Mutations in a minibinder designed against an ImmA/IrrE family metallo-endopeptidase

The target is the ImmA/IrrE family metallo-endopeptidase of Weissella muntiaci.

Target sequence: MNLSYFQQEMYSQLSTIASRNGIEIIVVDRKDDEPDLAIAGDNIIFLNKNYVTSFSIVFRLAHELAHLLYGDLEDQKAYAFSPLSEKYEERRAHYGASKIIASIMYFDVPMYSRNYINFMGEFGLPSAFEDIVHEAIESV

Starting binder sequence: SKRETLREVQALAEEVKDLPKSPEDREKFDLLRRLLDDADALLKLSDKDARRTFEIMRDFFREIAAAN

All structures and binding effects described here are computed, and none is measured.

Step 1 applies D38Y to the starting binder, which serves as the template, and the model finds the variant far less likely to bind. D38 lies in a binder loop near the like-charged target D42. Tyrosine removes that charge, yet the binder can no longer be placed reliably, perhaps because the loop accommodates a large ring poorly.

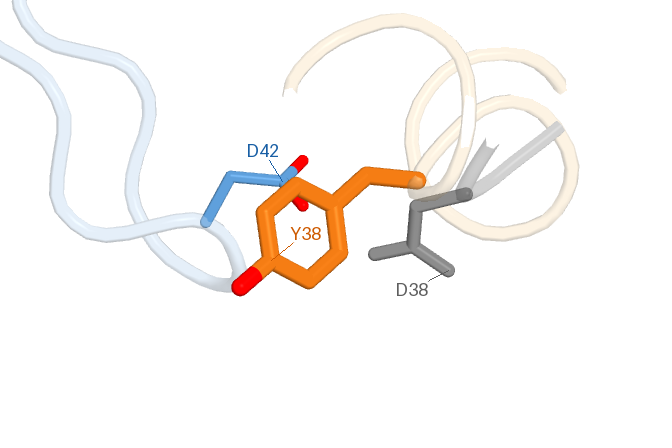
D38Y overlaid on the template's pose near target D42, with the old side chain gray, the new one orange and target residues blue. Here and below, any dashes link polar atoms that lie close in one sampled model; the text follows the consensus of the predictions, so the two can differ.

Step 2, E24Q, leaves the predicted likelihood of binding about the same. Neither glutamate nor glutamine at this position in binder helix 2 makes lasting contact with the target, so the charge appears to matter little.

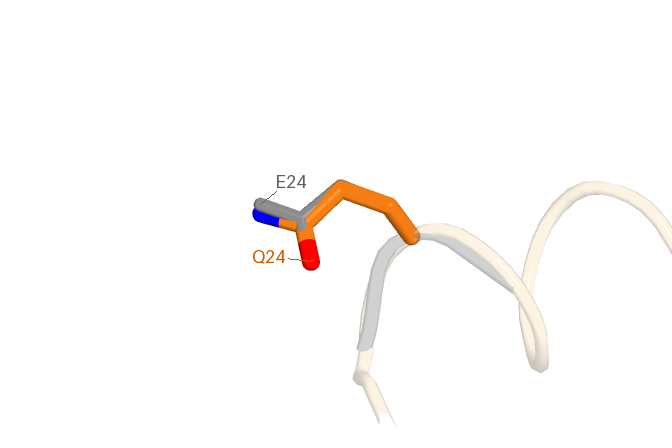
E24Q in the binder, with no target residue near enough to draw.

With R52H in step 3, binding becomes far less likely by the model. R52, in binder helix 4, hydrogen-bonds to the backbone of target P35 and rests against L37. The shorter, mostly uncharged histidine may be unable to reproduce these interactions, and the variant has no dependable docked position.

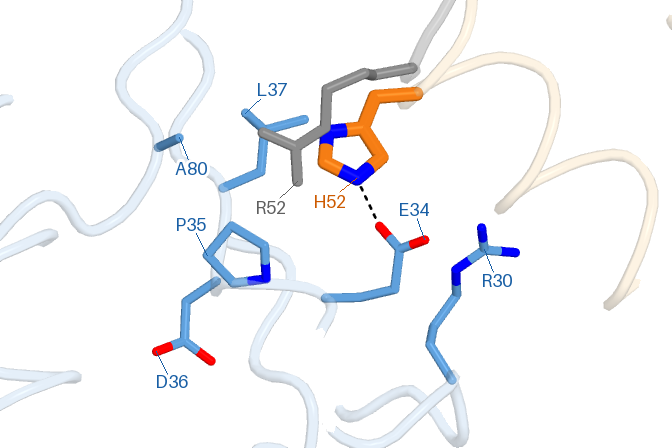
R52H with target R30, E34, P35 and L37.

Step 4 introduces L35V, which the model rates far less likely to bind. From helix 2, L35 reaches target D42 and the hydrophobic strand residues I44 and F46, whereas valine touches only D42. Binder L31 and L32 gain contacts with target I44 and I26, but these apparently cannot make up for the lost reach of leucine.

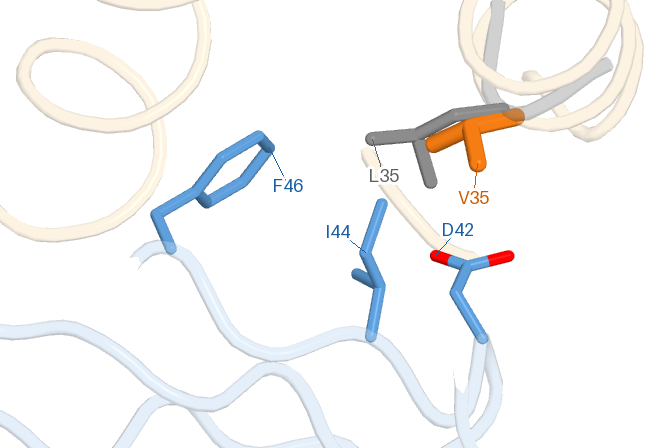
L35V with target D42, I44 and F46.

Step 5 combines K28L/R52L/T53V, and the resulting binder is far less likely to bind, by the model. The new leucines keep their contacts with target I26 and L37, but their side chains cannot form the hydrogen bonds that K28 and R52 make to the backbone of target V27 and P35. V53, like threonine, only grazes target L37 and I39. The lost hydrogen bonds may be responsible, although no mutation is isolated.

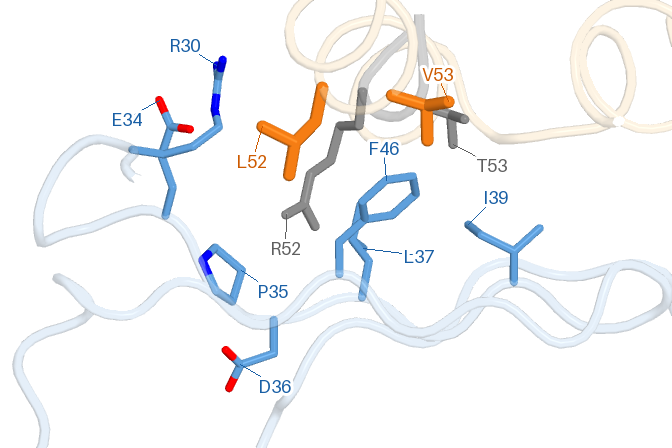
R52L and T53V with target P35, L37, I39 and F46.

In step 6, K44L makes binding less likely in the model. Lysine and leucine at this helix 3 position both lean on target Q76, and binder E55 adds a backbone hydrogen bond with target R30. These contacts do not explain the decline.

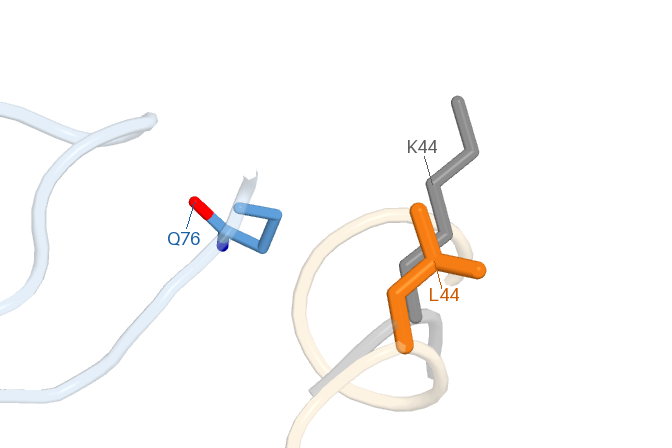
K44L beside target Q76.

D49I, in step 7, also lowers the modelled likelihood of binding. Isoleucine in helix 4 meets target A78 just as aspartate does, so its hydrophobic bulk finds no new partner. Elsewhere, binder L45 loses target Q76, while binder L32 gains target I26 and binder E55 forms a salt bridge with target R30. These mixed changes offer no clear cause.

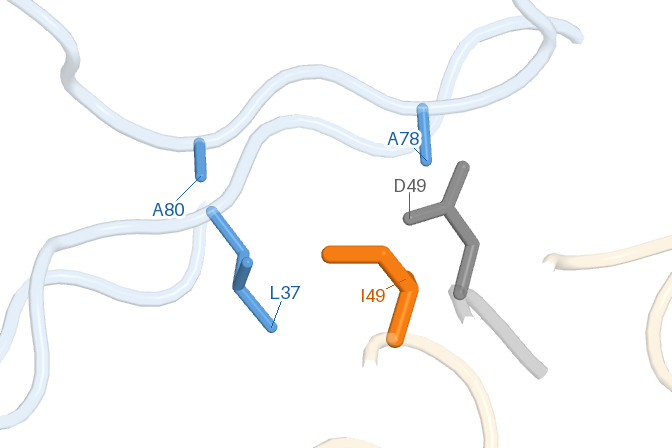
D49I with target L37, A78 and A80.

Step 8 tests L45P, and the model judges it far less likely to bind. L45 sits in the loop before binder helix 4 and lies against target Q76 and K77. Proline shortens the side chain and restricts the backbone, either of which could explain why no reliable binding arrangement emerges.

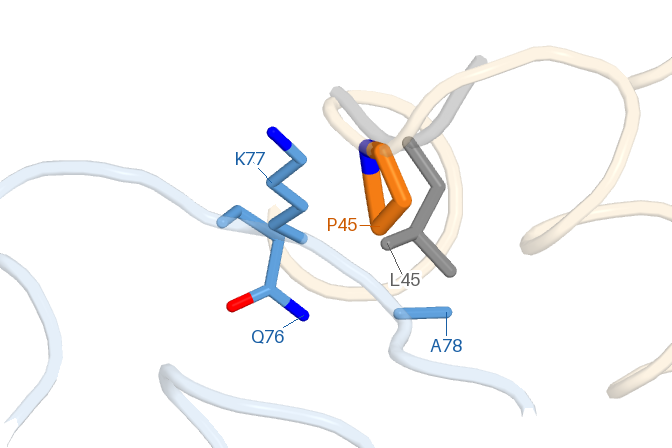
L45P overlaid on the template's pose near target Q76, K77 and A78.

Step 9 brings L35S/K44M/L45Y, giving a variant predicted to be far less likely to bind. The replaced residues touch target D42, I44, F46, Q76 and K77, and without them the placement of the binder is uncertain. Small, polar serine seems poorly suited to target I44 and F46, in line with L35V, but the other mutations may contribute.

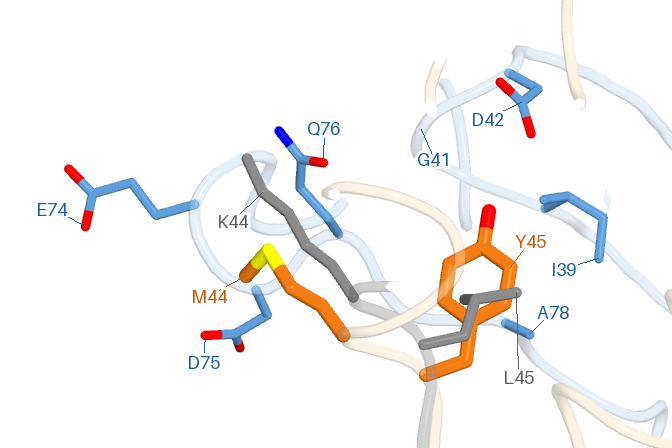
L45Y and K44M with target I39, D42, Q76 and A78.

Step 10 makes T53I, which is more likely to bind, by the model. Threonine in helix 4 only brushes target L37, I39 and F46, while isoleucine settles against L37 and I39. Valine makes only marginal contact in step 5, suggesting that length matters here as well as hydrophobicity. The gain comes even though binder K28 loses its hydrogen bond to target V27 and binder K44 and L45 lose target Q76. L45 gains target A78, and binder E55 pairs with target R30. This variant becomes the template.

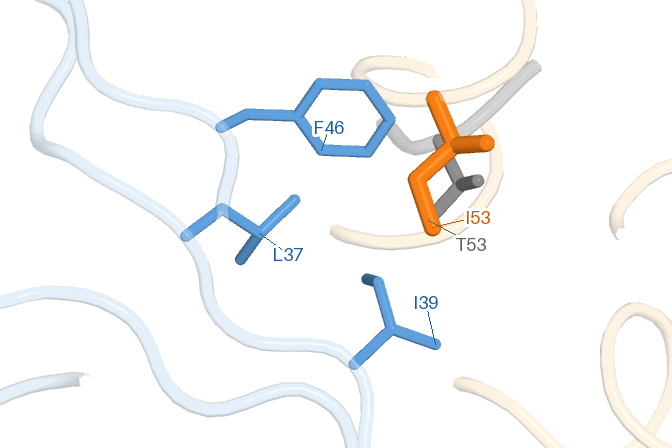
T53I with target L37, I39 and F46.

Step 11 adds R34K/R52F/I56V, and the model considers binding more likely. In this template R52 touches target P35, whereas F52 lies against target R30, E34, L37 and F46. A flat, nonpolar ring suits both the hydrophobic residues and the aliphatic stems of the charged ones, which may distinguish it from the smaller histidine and leucine tried earlier. V56 retains the contacts of isoleucine with target R30 and F46 and adds V28. Binder position 34 stays clear of the target with either residue. F52 is a plausible main contributor, but the mutations are not separated, and all three enter the template.

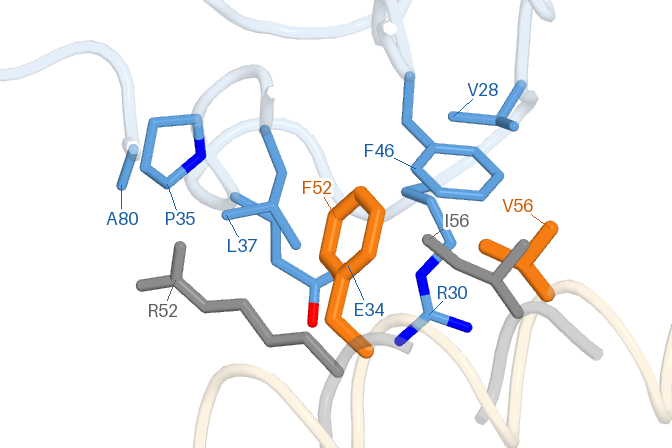
R52F and I56V with target V28, R30, E34, L37 and F46.

In step 12, L31I/D38Q/D49E is about as likely to bind as the template, according to the model. I31 keeps target E24 and I44 but loses I26. Q38 hydrogen-bonds to target D42, removing a like-charge pairing but giving up the salt bridge that D38 makes with target K77 in this template. E49 touches target L37 as aspartate does. Gains and losses may cancel, and the template is unchanged.

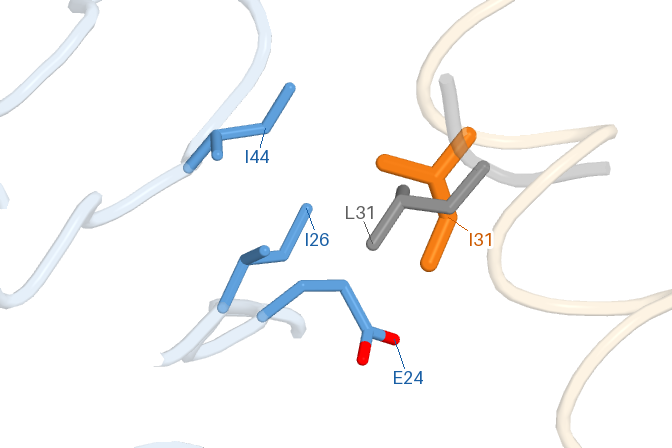
L31I with target E24, I26 and I44.

Step 13 takes L31I alone, and this binder is more likely to bind by the model. Isoleucine in helix 2 contacts target E24, I26 and I44, just as leucine does, and binder D38 gains a close contact with target D42. The branched side chain may fit the strand surface better, though the contacts do not establish this. Comparison with step 12 suggests that D38Q and D49E together offset the benefit. L31I joins the template.

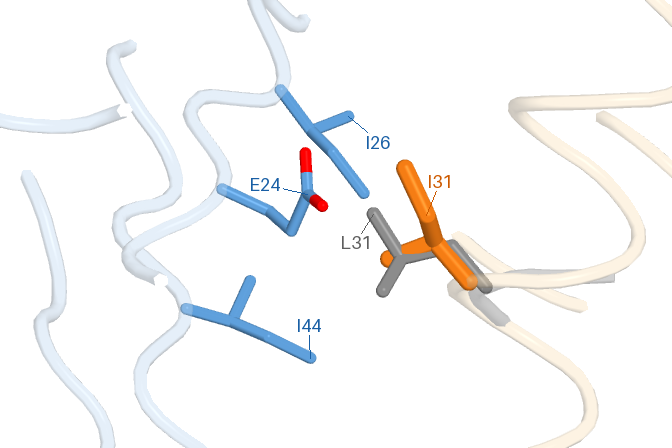
The single mutation L31I with target E24, I26 and I44.

Step 14, I31W/L35N/A41Y, leaves the binder far less likely to bind in the model. I31 and L35 together cover target I26, I44 and F46, while A41 only skims target D42 and K77. The variant has no trustworthy docked structure. A bulky tryptophan and a polar asparagine could each disrupt the hydrophobic contact, and an effect of tyrosine cannot be excluded.

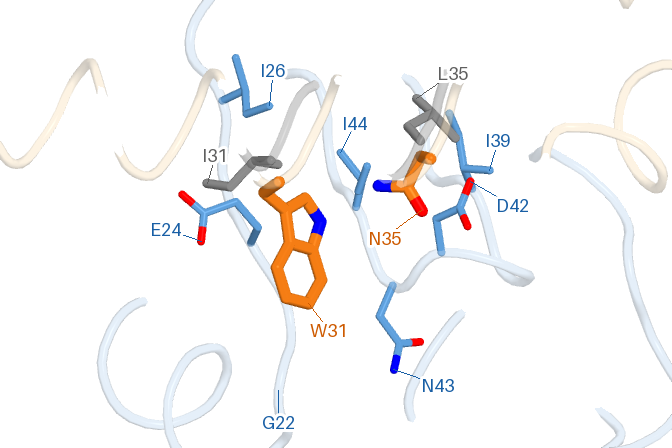
I31W and L35N with target E24, I26, D42 and I44.

A41E, in step 15, is neither more nor less likely to bind, by the model. Alanine in helix 3 is at the fringe of target D42 and K77. Glutamate only grazes K77 and forms no salt bridge despite the opposite charge, consistent with a peripheral position. The mutation is not kept.

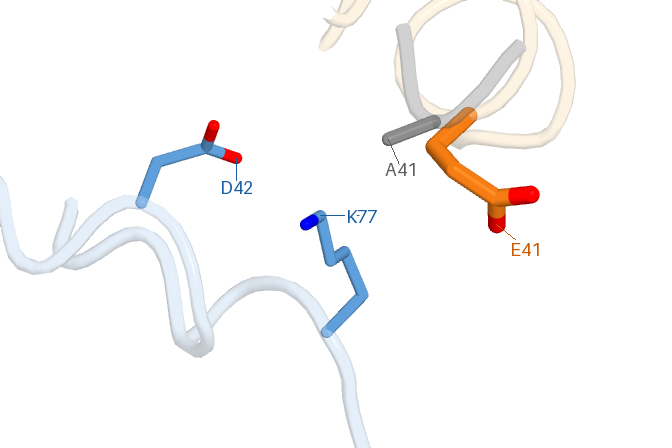
A41E with target D42 and K77.

Step 16 introduces E55Y, and the predicted chance of binding falls. E55, in helix 4, lies along target R30 and forms a salt bridge with it, although it is also near the like-charged target E34. Tyrosine keeps the contact with R30 but removes both charge interactions, so the attraction seems to outweigh the repulsion.

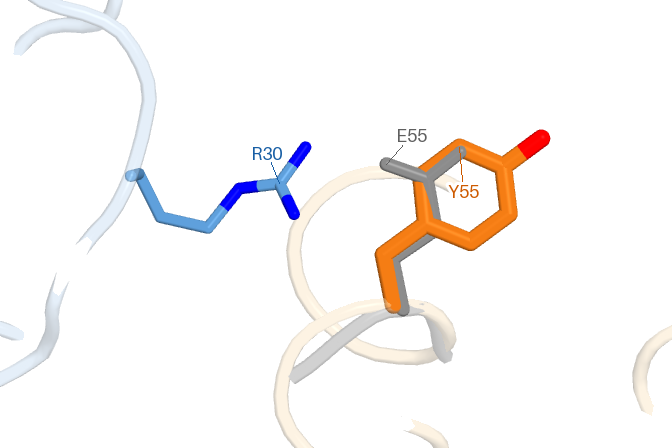
E55Y beside target R30.

For K28L/I31Q/R51S in step 17, the model again finds binding less likely. L28 makes firmer contact with target I26 than lysine does, and binder position 51 remains away from the target. Q31 hydrogen-bonds to target E24 but abandons I26 and I44, and binder L32 also loses I26. The new polar bond probably repays too little of the lost hydrophobic contact, though I31Q is not tested alone.

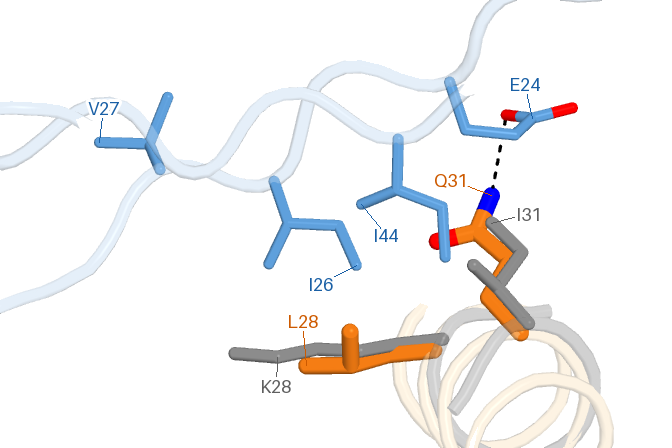
I31Q and K28L with target E24, I26, V27 and I44.

Step 18 tries E55F, which is less likely to bind, by the model. Like tyrosine, phenylalanine rests against target R30 but cannot form the salt bridge. The shared outcome suggests that the missing negative charge matters more than the choice of ring.

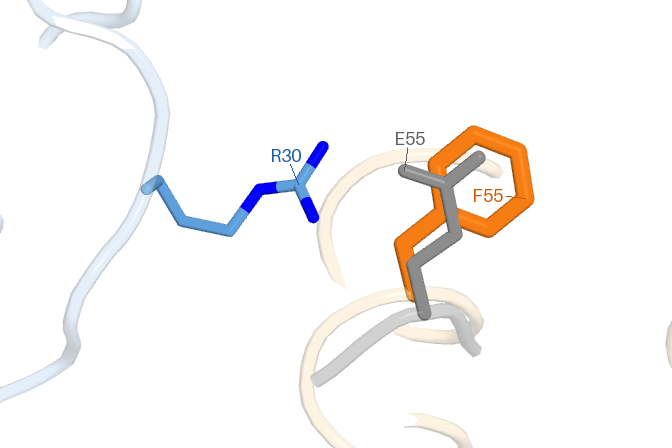
E55F beside target R30.

Step 19 applies K28R/L32M/F52W, and the modelled likelihood of binding drops. R28 loses the faint contacts of lysine with target I26 and V27, and M32 keeps target F46 but loses I26. W52 retains target R30, L37 and F46, adds V28 and hydrogen-bonds to E34, while binder D49 and E55 lose close contact with target L37 and R30, respectively. The larger ring may displace its neighbors, or the loss around I26 may dominate; the effects cannot be separated.

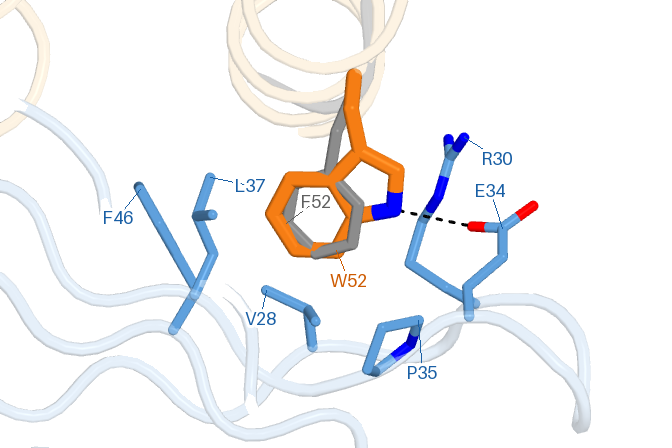
F52W with target V28, R30, E34, L37 and F46.

The best design overall is the template from step 13, which carries L31I/R34K/R52F/T53I/I56V. By the model, it is far more likely to bind than the starting binder, and its interface is predicted with confidence.

Final binder sequence: SKRETLREVQALAEEVKDLPKSPEDREKFDILRKLLDDADALLKLSDKDARFIFEVMRDFFREIAAAN

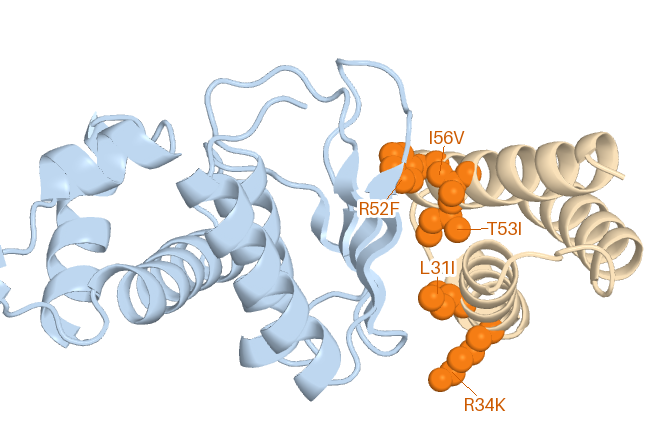
The final complex, with the target pale blue, the binder pale orange and side chains that differ from the start as orange spheres.

The predictions favor a binder that covers the hydrophobic strand residues of this target with nonpolar side chains of well-matched size. In binder helix 2, isoleucine at 31 and leucines at 32 and 35 cover target I26, I44 and F46. In helix 4, isoleucine at 53 reaches target L37 and I39, while phenylalanine at 52 and valine at 56, favored as part of one combination, span target V28, R30, L37 and F46. At the edges, the predictions favor glutamate at binder 55 for a salt bridge with target R30, and keeping binder D38 and L45 beside target K77.

They disfavor a shorter side chain at binder 35, histidine at 52, tyrosine at 38, proline at 45, aromatic rings at 55, and the added hydrophobicity of K44L and D49I. Polar residues at 31 or 35 and tryptophan at 31 or 52 also look unfavorable, although that evidence comes only from combined mutations.